Editing a nanobody against a Georgenia Asp23/Gls24 protein

The target is an Asp23/Gls24 family envelope stress response protein from Georgenia, or possibly one domain of it.

Target sequence: MAEQRGAVRVTDRVVERIARTAVLQVDGVAPEGSTTGAIGGALGRTYPRVDCTVAGDHVRVSVEIEMLWPASAARVAREVQEAVADQLGRYAGLRADTVHVLVARVAAAAQEPRRVQ

The binder is a nanobody of 113 residues.

Starting sequence: QVQLQESGGGLVQAGGSLRLSCAASGNIFSKHINGWYRQAPGKEREFVAAISSDGNTGYADSVKGRFTISRDNAKNTVYLQMNSLKPEDTAVYYCASGGRYYWGQGTQVTVSS

Predicted complex (target, then binder):
């Protein structure tokens, strides 16, 4: 209780981390920082992008993902919404009444560059 | 612990066919996107084909109509049927699962003219 009231910035980062982890567990969501051709089309952007707004015991979540073709966009979006809501409820005690999911890119999951060891 | 093992590569004449197999030691193929990628000498690894956990398939334009990906969940195996092979299909072919988190060691396919 006091920690959430007195450490909003820390709590917000934990909330976003929980949500980001939930997003990345959904089959069809592209791995973090690993996108084919993404450099040219989304300069400086990495996916997933997660924005959480906490109010009391509720949270509004906006997620932008890169999706891996040929997964179904409808299935991926639904599973992201479900996973985020479940994980935030389970690990942060928050109600995610609204989880917006934008499929910002669709890629064929090309091999990532060698710059990551 | 998940291990992926490719097989079925080899030397084949242009116009020929090969069938690649990828066997997993764990029960992962029914739960993940599974795919084939290839890398020719001096080139970046490129996507070839994938099959999603819900059964949708996708192909690179360069192989569409010639290659077919399939999955046998009972055998925990993914296949790539390659028909009408061309010299430009020469590459090491890699099996991948889990959105590229799990990779096999690769199998060489060489198509002679």
């Amino acid at each position: 209780m006091a920690e959430q009231r007195g450490a909003v910035r820390v709590t917000d980062r934990v909330v976003e981390r929980i949500a980001r982890t939930a997003v990345l567990q959904v089959d069809g969501v592209a791995p973090e920082g690993s996108t084919t051709g993404a450099i040219g089309g989304a300069l400086g952007r990495t996916y997933p992008r997660v924005d959480c707004t906490v109010a009391g015991d509720h949270v509004r979540v906006s997620v932008e993902i890169e999706m891996l073709w040929p997964a179904s966009a409808a299935r991926v979006a639904r599973e992201v919404q479900e996973a985020v809501a479940d994980q935030l409820g389970r690990y942060a005690g928050l109600r995610a009444d609204t989880v917006h999911v934008l499929v910002a890119r669709v890629a064929a999951a090309a091999q990532e560059p060698r710059r990551v060891q | 612990q998940v291990q992926l093992q490719e097989s079925g590569g080899g030397l084949v004449q242009a116009g020929g066919s090969l069938r690649l197999s990828c066997a997993a030691s764990g029960n992962i193929f029914s739960k993940h996107i599974n795919g084939w990628y290839r890398q020719a000498p001096g080139k970046e690894r490129e996507f070839v084909a994938a099959i999603s956990s819900d059964g949708n398939t996708g192909y690179a334009d360069s192989v569409k109509g010639r290659f077919t990906i399939s999955r046998d969940n009972a055998k925990n195996t993914v296949y790539l049927q390659m028909n009408s092979l061309k010299p430009e299909d020469t590459a090491v072919y890699y099996c991948a699962s889990g959105g590229r988190y799990y990779w096999g060691q690769g199998t060489q396919v060489t198509v002679s003219s």

The site on the target is mostly loops: V26 to V29, P31 and E32, W69 to S72, and A108 to A110. L68 joins them from a strand, and L24 and R75 from helices. Numbering is sequential along each chain, with no antibody scheme applied.

Nothing here is measured: all structures and outcomes come from computational prediction. Each variant edits the nanobody and is compared with the parent sequence, the best design up to that point. The first parent sequence has no reliable pose on the target, so its residues have no known contacts.

What happens with N56S, which shortens a polar side chain in the binder's CDR2 loop?

Prediction: The variant scores below the parent sequence and is dropped. It has no reliable pose either, so contacts cannot explain the difference.

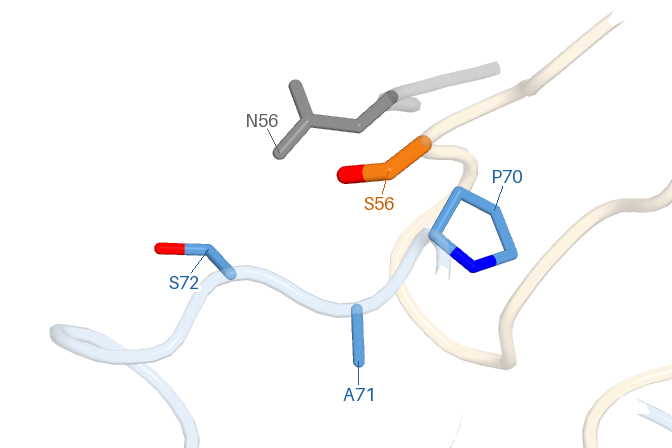
N56S near target P70, A71 and S72, with the old side chain gray, the new one orange and target residues blue. Dashes in these pictures mark polar contacts in a single prediction; the text counts only contacts that most of the models share.

What does S53H do, putting an imidazole ring in place of a small CDR2 hydroxyl?

Prediction: Predicted affinity decreases. The placement remains uncertain, leaving no structural reason to offer.

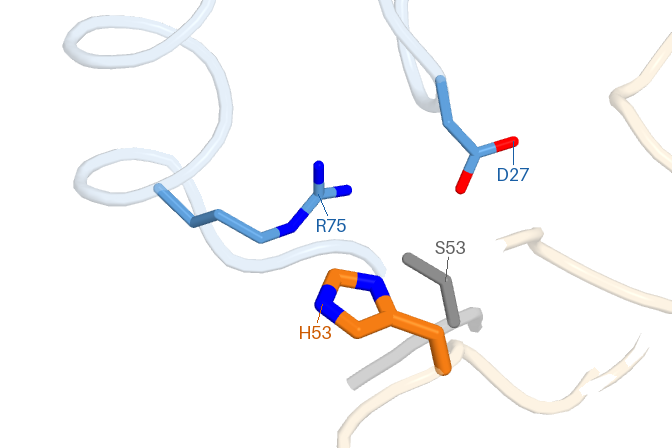
S53H with target D27 and R75.

How does S52L/D54S fare, adding a hydrophobic side chain to CDR2 and removing a negative charge?

Prediction: The pair scores below the parent sequence. No dependable pose emerges, and the two effects cannot be separated.

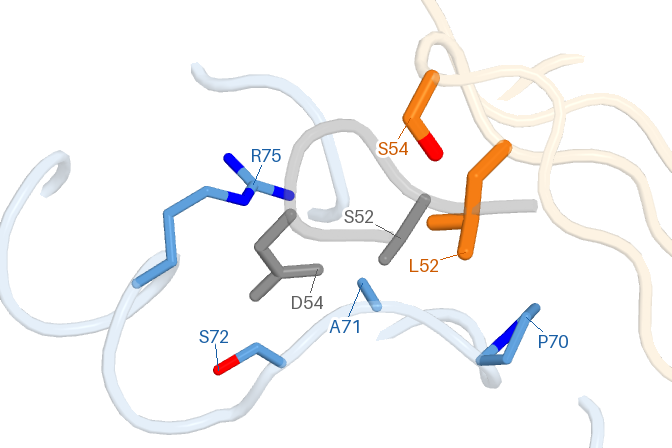
S52L/D54S beside target P70, A71, S72 and R75.

What follows from R100F, which trades a positive charge in CDR3 for an aromatic ring?

Prediction: Modelled affinity decreases. With the binder still unsettled, the ring has no identifiable partner and the cause is unclear.

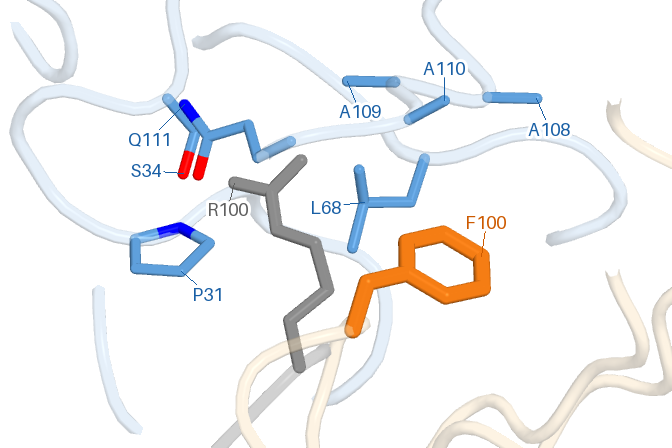
R100F with target P31, L68 and A108 to Q111.

What about S53K/G58M, which brings a lysine and a methionine into CDR2?

Prediction: This variant also scores below the parent sequence, without a convincing pose to show why. The starting sequence is retained.

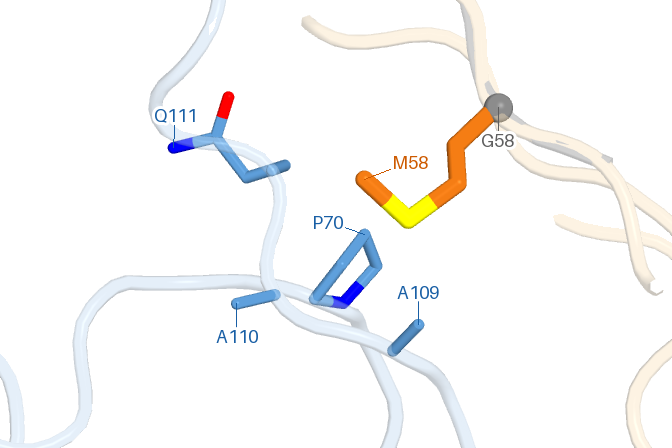
G58M near target P70 and A109 to Q111, with the old binder overlaid on the new pose.

What happens when H32R/I33R places neighbouring arginines in CDR1?

Prediction: Predicted affinity increases greatly, a defined pose appears, and this becomes the parent sequence. The binder's R33 hydrogen-bonds through its backbone to target D27, packs against L68, and hydrogen-bonds to the backbones of W69 and A108. Its neighbour R32 only grazes D27.

Arginine has a long nonpolar stem and a tip rich in hydrogen-bond donors, so R33 may tie separate target loops together in a way isoleucine cannot. The edits arrive together, however, and the gain belongs to the pair.

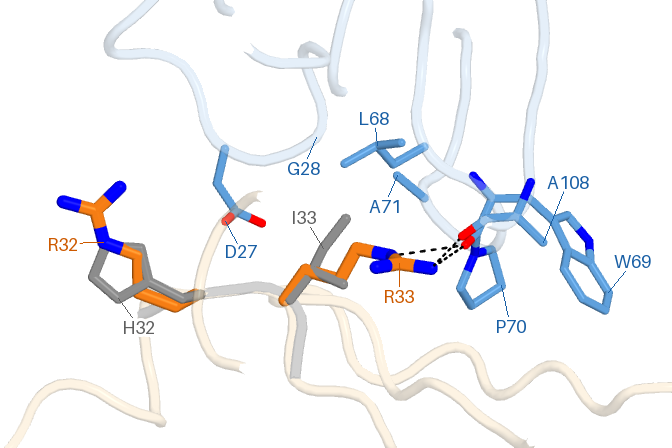
H32R/I33R with target D27, L68, W69 and A108.

What is the effect of S53N/D54M? In the parent sequence, S53 hydrogen-bonds to target D27 and R75. The binder's D54 packs and forms a salt bridge with R75, and hydrogen-bonds to the backbone of S72.

Prediction: The variant scores far below the parent sequence, and the pose becomes unreliable. Methionine cannot make a salt bridge, and asparagine may be too long to reproduce the serine's bonds. Either change could be responsible.

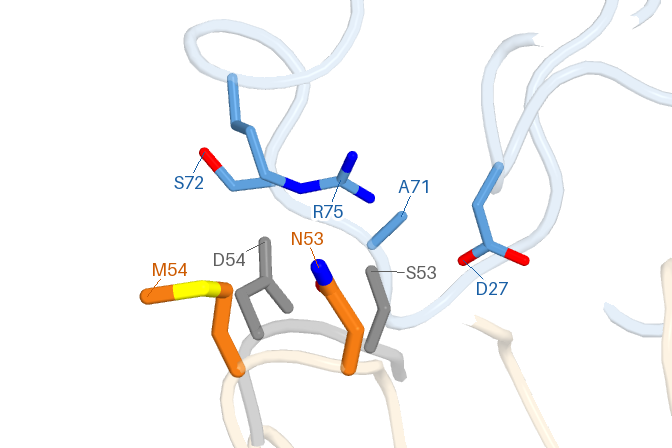
S53N/D54M overlaid on the earlier pose, with target D27, S72 and R75.

What does R33S do? The binder's arginine contacts target D27, L68, W69 and A108.

Prediction: There is a large decrease in predicted affinity, and the pose shifts. The new serine keeps the backbone bond to target D27 and adds another hydrogen bond to it, but loses L68, W69 and A108. This single edit suggests that the arginine's reach matters more than an extra local bond. R33 stays.

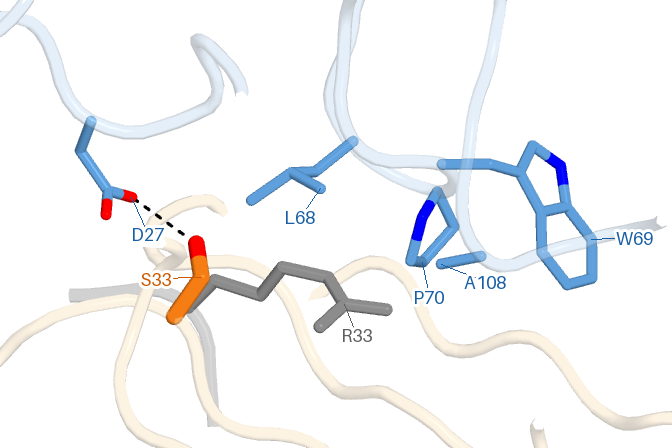
R33S with target D27, L68, W69 and A108.

How does Y101Q fare, replacing a CDR3 ring that rests against target P31?

Prediction: It scores about level with the parent sequence, which is kept. The glutamine makes no lasting target contact, and the binder's D54 loses its bond to the backbone of target S72. Neither that bond nor the ring's packing seems essential here.

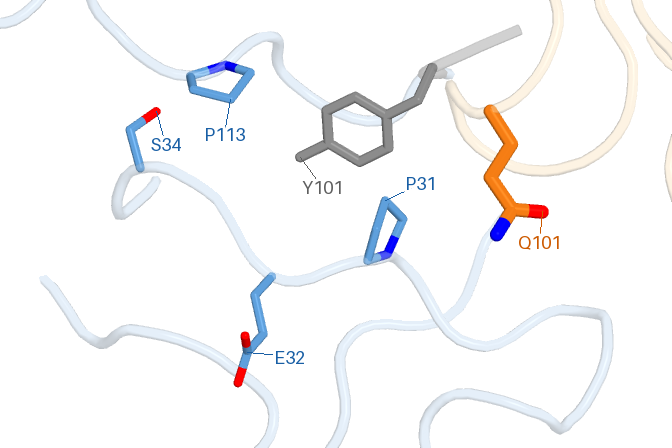
Y101Q near target P31, E32, S34 and P113.

What comes of S52Y/R100L? The binder's S52 lies against target P70 and A71, and its R100 against target E112.

Prediction: Computed affinity decreases sharply, and no trustworthy pose remains. Tyrosine might crowd the target loop, or losing the arginine near an acidic residue might be costly. This variant cannot distinguish the two.

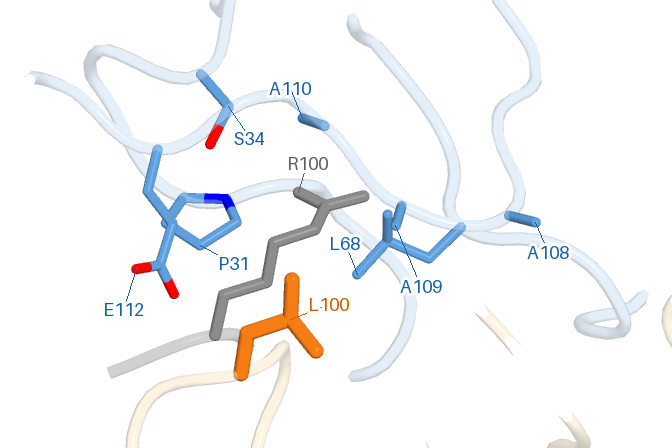
R100L overlaid on the earlier pose, with target P31, L68, A110 and E112.

What happens with K31R, which keeps the positive charge at a CDR1 position that only brushes target D27?

Prediction: The variant scores far below the parent sequence and loses its defined pose. The lysine's faint contact does not explain so large an effect.

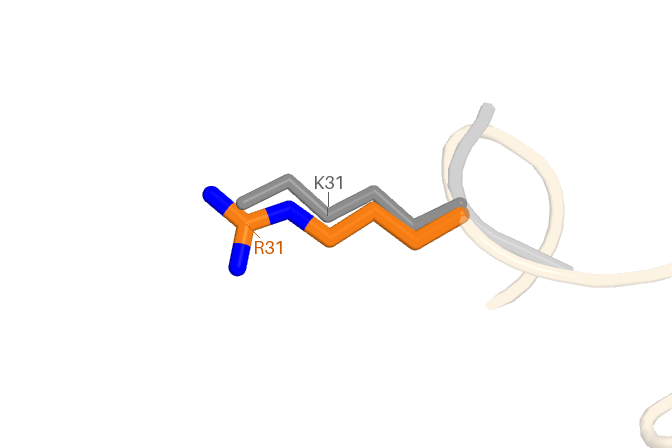
K31R overlaid on the earlier pose, with no target residue near enough to draw.

What does G99N do, adding a side chain where a CDR3 glycine lightly touches target P31 and L68?

Prediction: Predicted affinity increases, and G99N joins the parent sequence. The asparagine hydrogen-bonds to the backbones of target V26, G28 and V29 and packs against D27 and L68. A short amide can both donate and accept hydrogen bonds, which probably suits the exposed backbone of this loop. Glycine has no side chain to offer it.

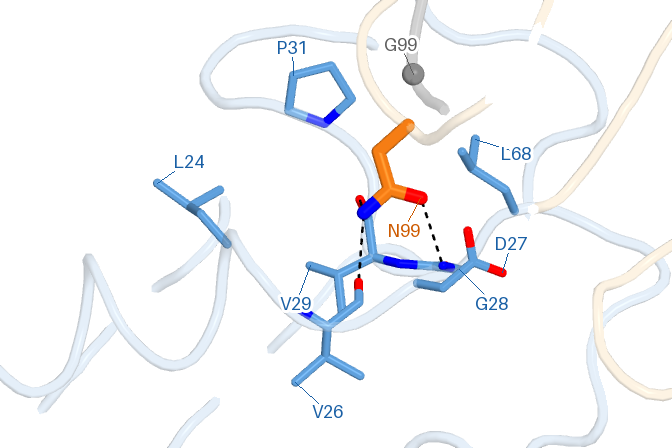
G99N with target V26, D27, G28, V29 and L68.

How does S52Y fare as a single edit? The binder's serine still sits against target P70 and A71.

Prediction: It scores far below the parent sequence, with no reliable placement. The tyrosine is therefore enough to cause a large predicted loss, and may well account for the S52Y/R100L result. The likely reason is too little room against the target loop.

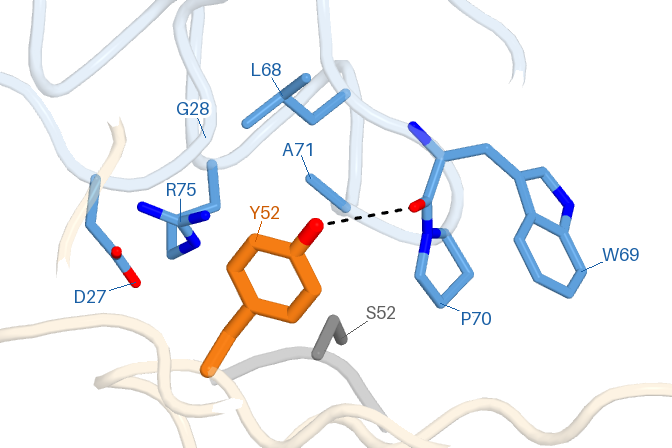
S52Y with target L68, W69, P70 and A71.

What is the effect of G58Y, at a CDR2 glycine in faint contact with target W69 and P70?

Prediction: Modelled affinity decreases steeply and the pose becomes uncertain. A ring might be expected to pack well with tryptophan and proline, but the glycine may be what lets the two surfaces approach. Its backbone flexibility could also matter.

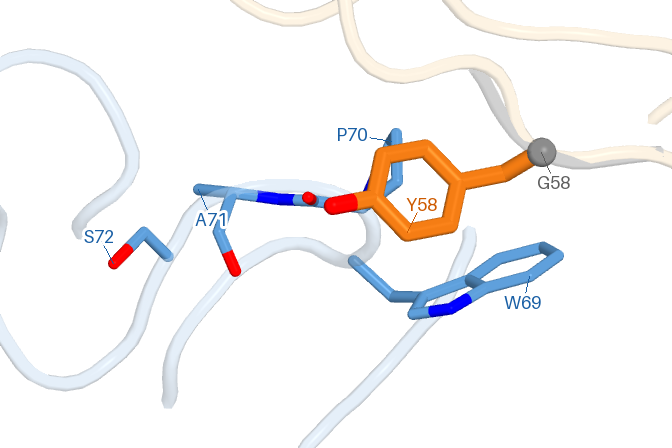
G58Y overlaid on the earlier pose, beside target W69 to S72.

What follows from S53P, at the binder serine that hydrogen-bonds to target D27 and R75?

Prediction: The variant scores far below the parent sequence. Proline packs against both target residues but hydrogen-bonds to neither. Elsewhere the binder's N56 loses its packing and backbone bond with target P70, its A50 picks up contact with P70, and its F47 moves from target A108 to A109.

Packing appears to be a poor substitute for a small hydroxyl between these charged residues, and proline may also distort CDR2. The variants with histidine, lysine or asparagine here also scored lower, though in less informative settings.

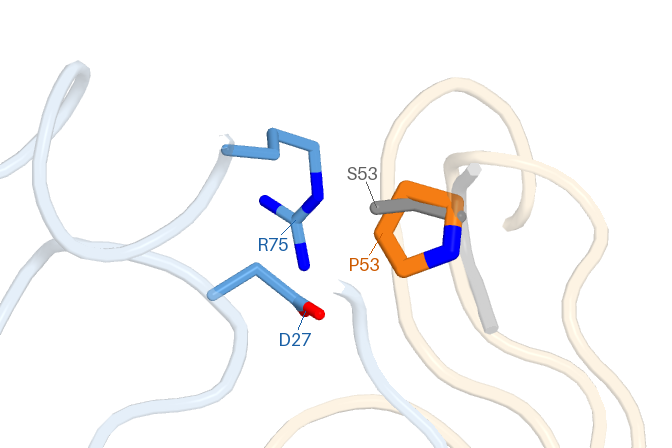
S53P with target D27 and R75.

What does S52R/Y59T do? The binder's S52 packs against target P70 and A71, while its Y59 just reaches target W69.

Prediction: A large decrease in computed affinity comes with loss of the defined pose. Crowding at binder position 52 would fit the leucine and tyrosine variants too, but Y59T may contribute.

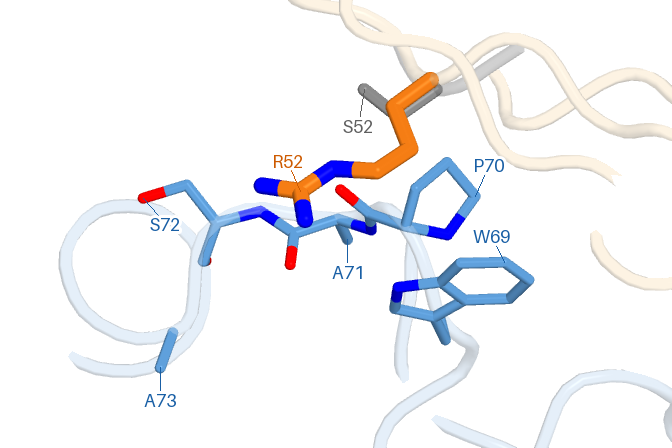
S52R overlaid on the earlier pose, near target W69 to A73.

What about G58N, which puts a modest polar side chain on the binder glycine that skims target W69 and P70?

Prediction: It scores far below the parent sequence and has no dependable pose. Since asparagine and tyrosine both do poorly, and the earlier methionine variant also scored lower, the position seems to need glycine's small size or flexibility.

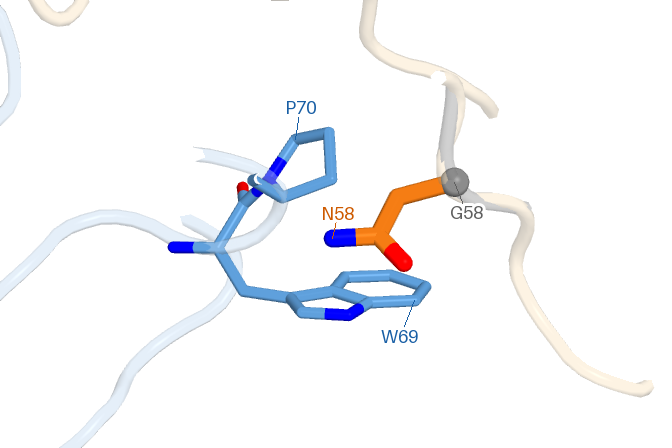
G58N overlaid on the earlier pose, with target W69 and P70.

How does R100L fare alone? In the current parent sequence, the binder's arginine packs against target P31.

Prediction: Predicted affinity increases, and the edit is carried forward. The leucine packs against target L68 and A110. The binder's Y37 gains a hydrogen bond to the backbone of target A108, and its Y101 gains packing on P31.

A compact nonpolar side chain plausibly fits this patch better than a long charged one. Hydrophobicity is not a sufficient explanation, since R100F scored lower, although that was in a sequence without a settled pose. Leucine was also part of the low-scoring S52Y/R100L, which shows how a pair can conceal a useful edit.

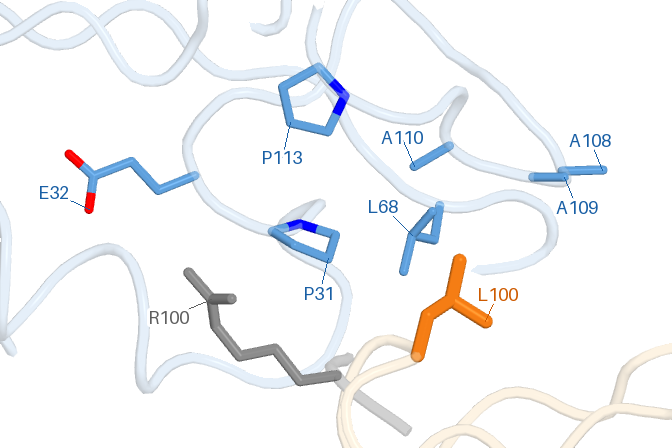
R100L with target P31, L68, A108 and A110.

What happens with T57L, at a CDR2 threonine that only grazes target P70?

Prediction: Predicted affinity is essentially unchanged, and the parent sequence stays. Leucine touches target P70 just as lightly, so the position probably contributes little to the interface.

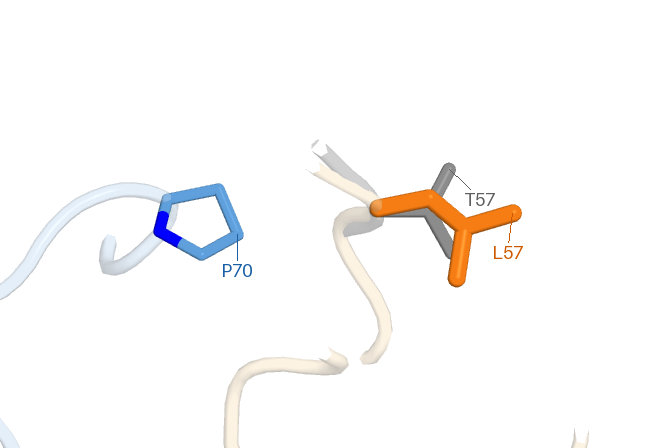
T57L beside target P70.

The best design overall is H32R/I33R/G99N/R100L. It scores far above the starting sequence, though its predicted interface is only moderately confident.

Final sequence: QVQLQESGGGLVQAGGSLRLSCAASGNIFSKRRNGWYRQAPGKEREFVAAISSDGNTGYADSVKGRFTISRDNAKNTVYLQMNSLKPEDTAVYYCASGNLYYWGQGTQVTVSS

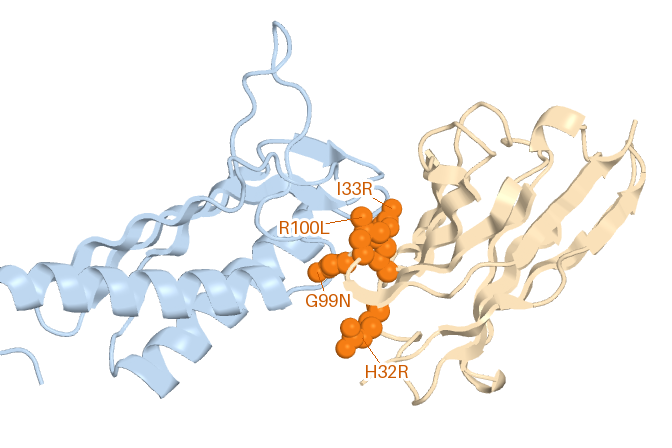
The final complex, with the target pale blue, the binder pale orange and side chains that differ from the start as orange spheres.

What does this target want from a binder?

The predictions favor side chains that hydrogen-bond to the target's loop backbones while packing around its L68. At binder position 33 that means a long arginine reaching target W69 and A108, introduced together with R32. At 99 it means an asparagine meeting target V26, G28 and V29. At 100, a leucine suits the nonpolar surface of target L68 and A110.

In CDR2, the predictions favor the original residues: a small S52 against target P70 and A71, the S53 hydroxyl between target D27 and R75, and an acidic D54 paired with R75, although D54 was only ever changed alongside another edit. The binder's N56 holds target P70. From the framework, Y37 contacts target A108 and A109, and F47 packs against W69 and A108; neither was edited.

Binder positions 57 and 101 tolerate the one substitution tried at each. The changes to avoid, on these predictions, are bulk at 52, replacing the serine at 53, a side chain at 58, shortening R33 to serine, and the seemingly conservative K31R. As positions 31 and 58 show, a faint contact does not mean a residue is free to change.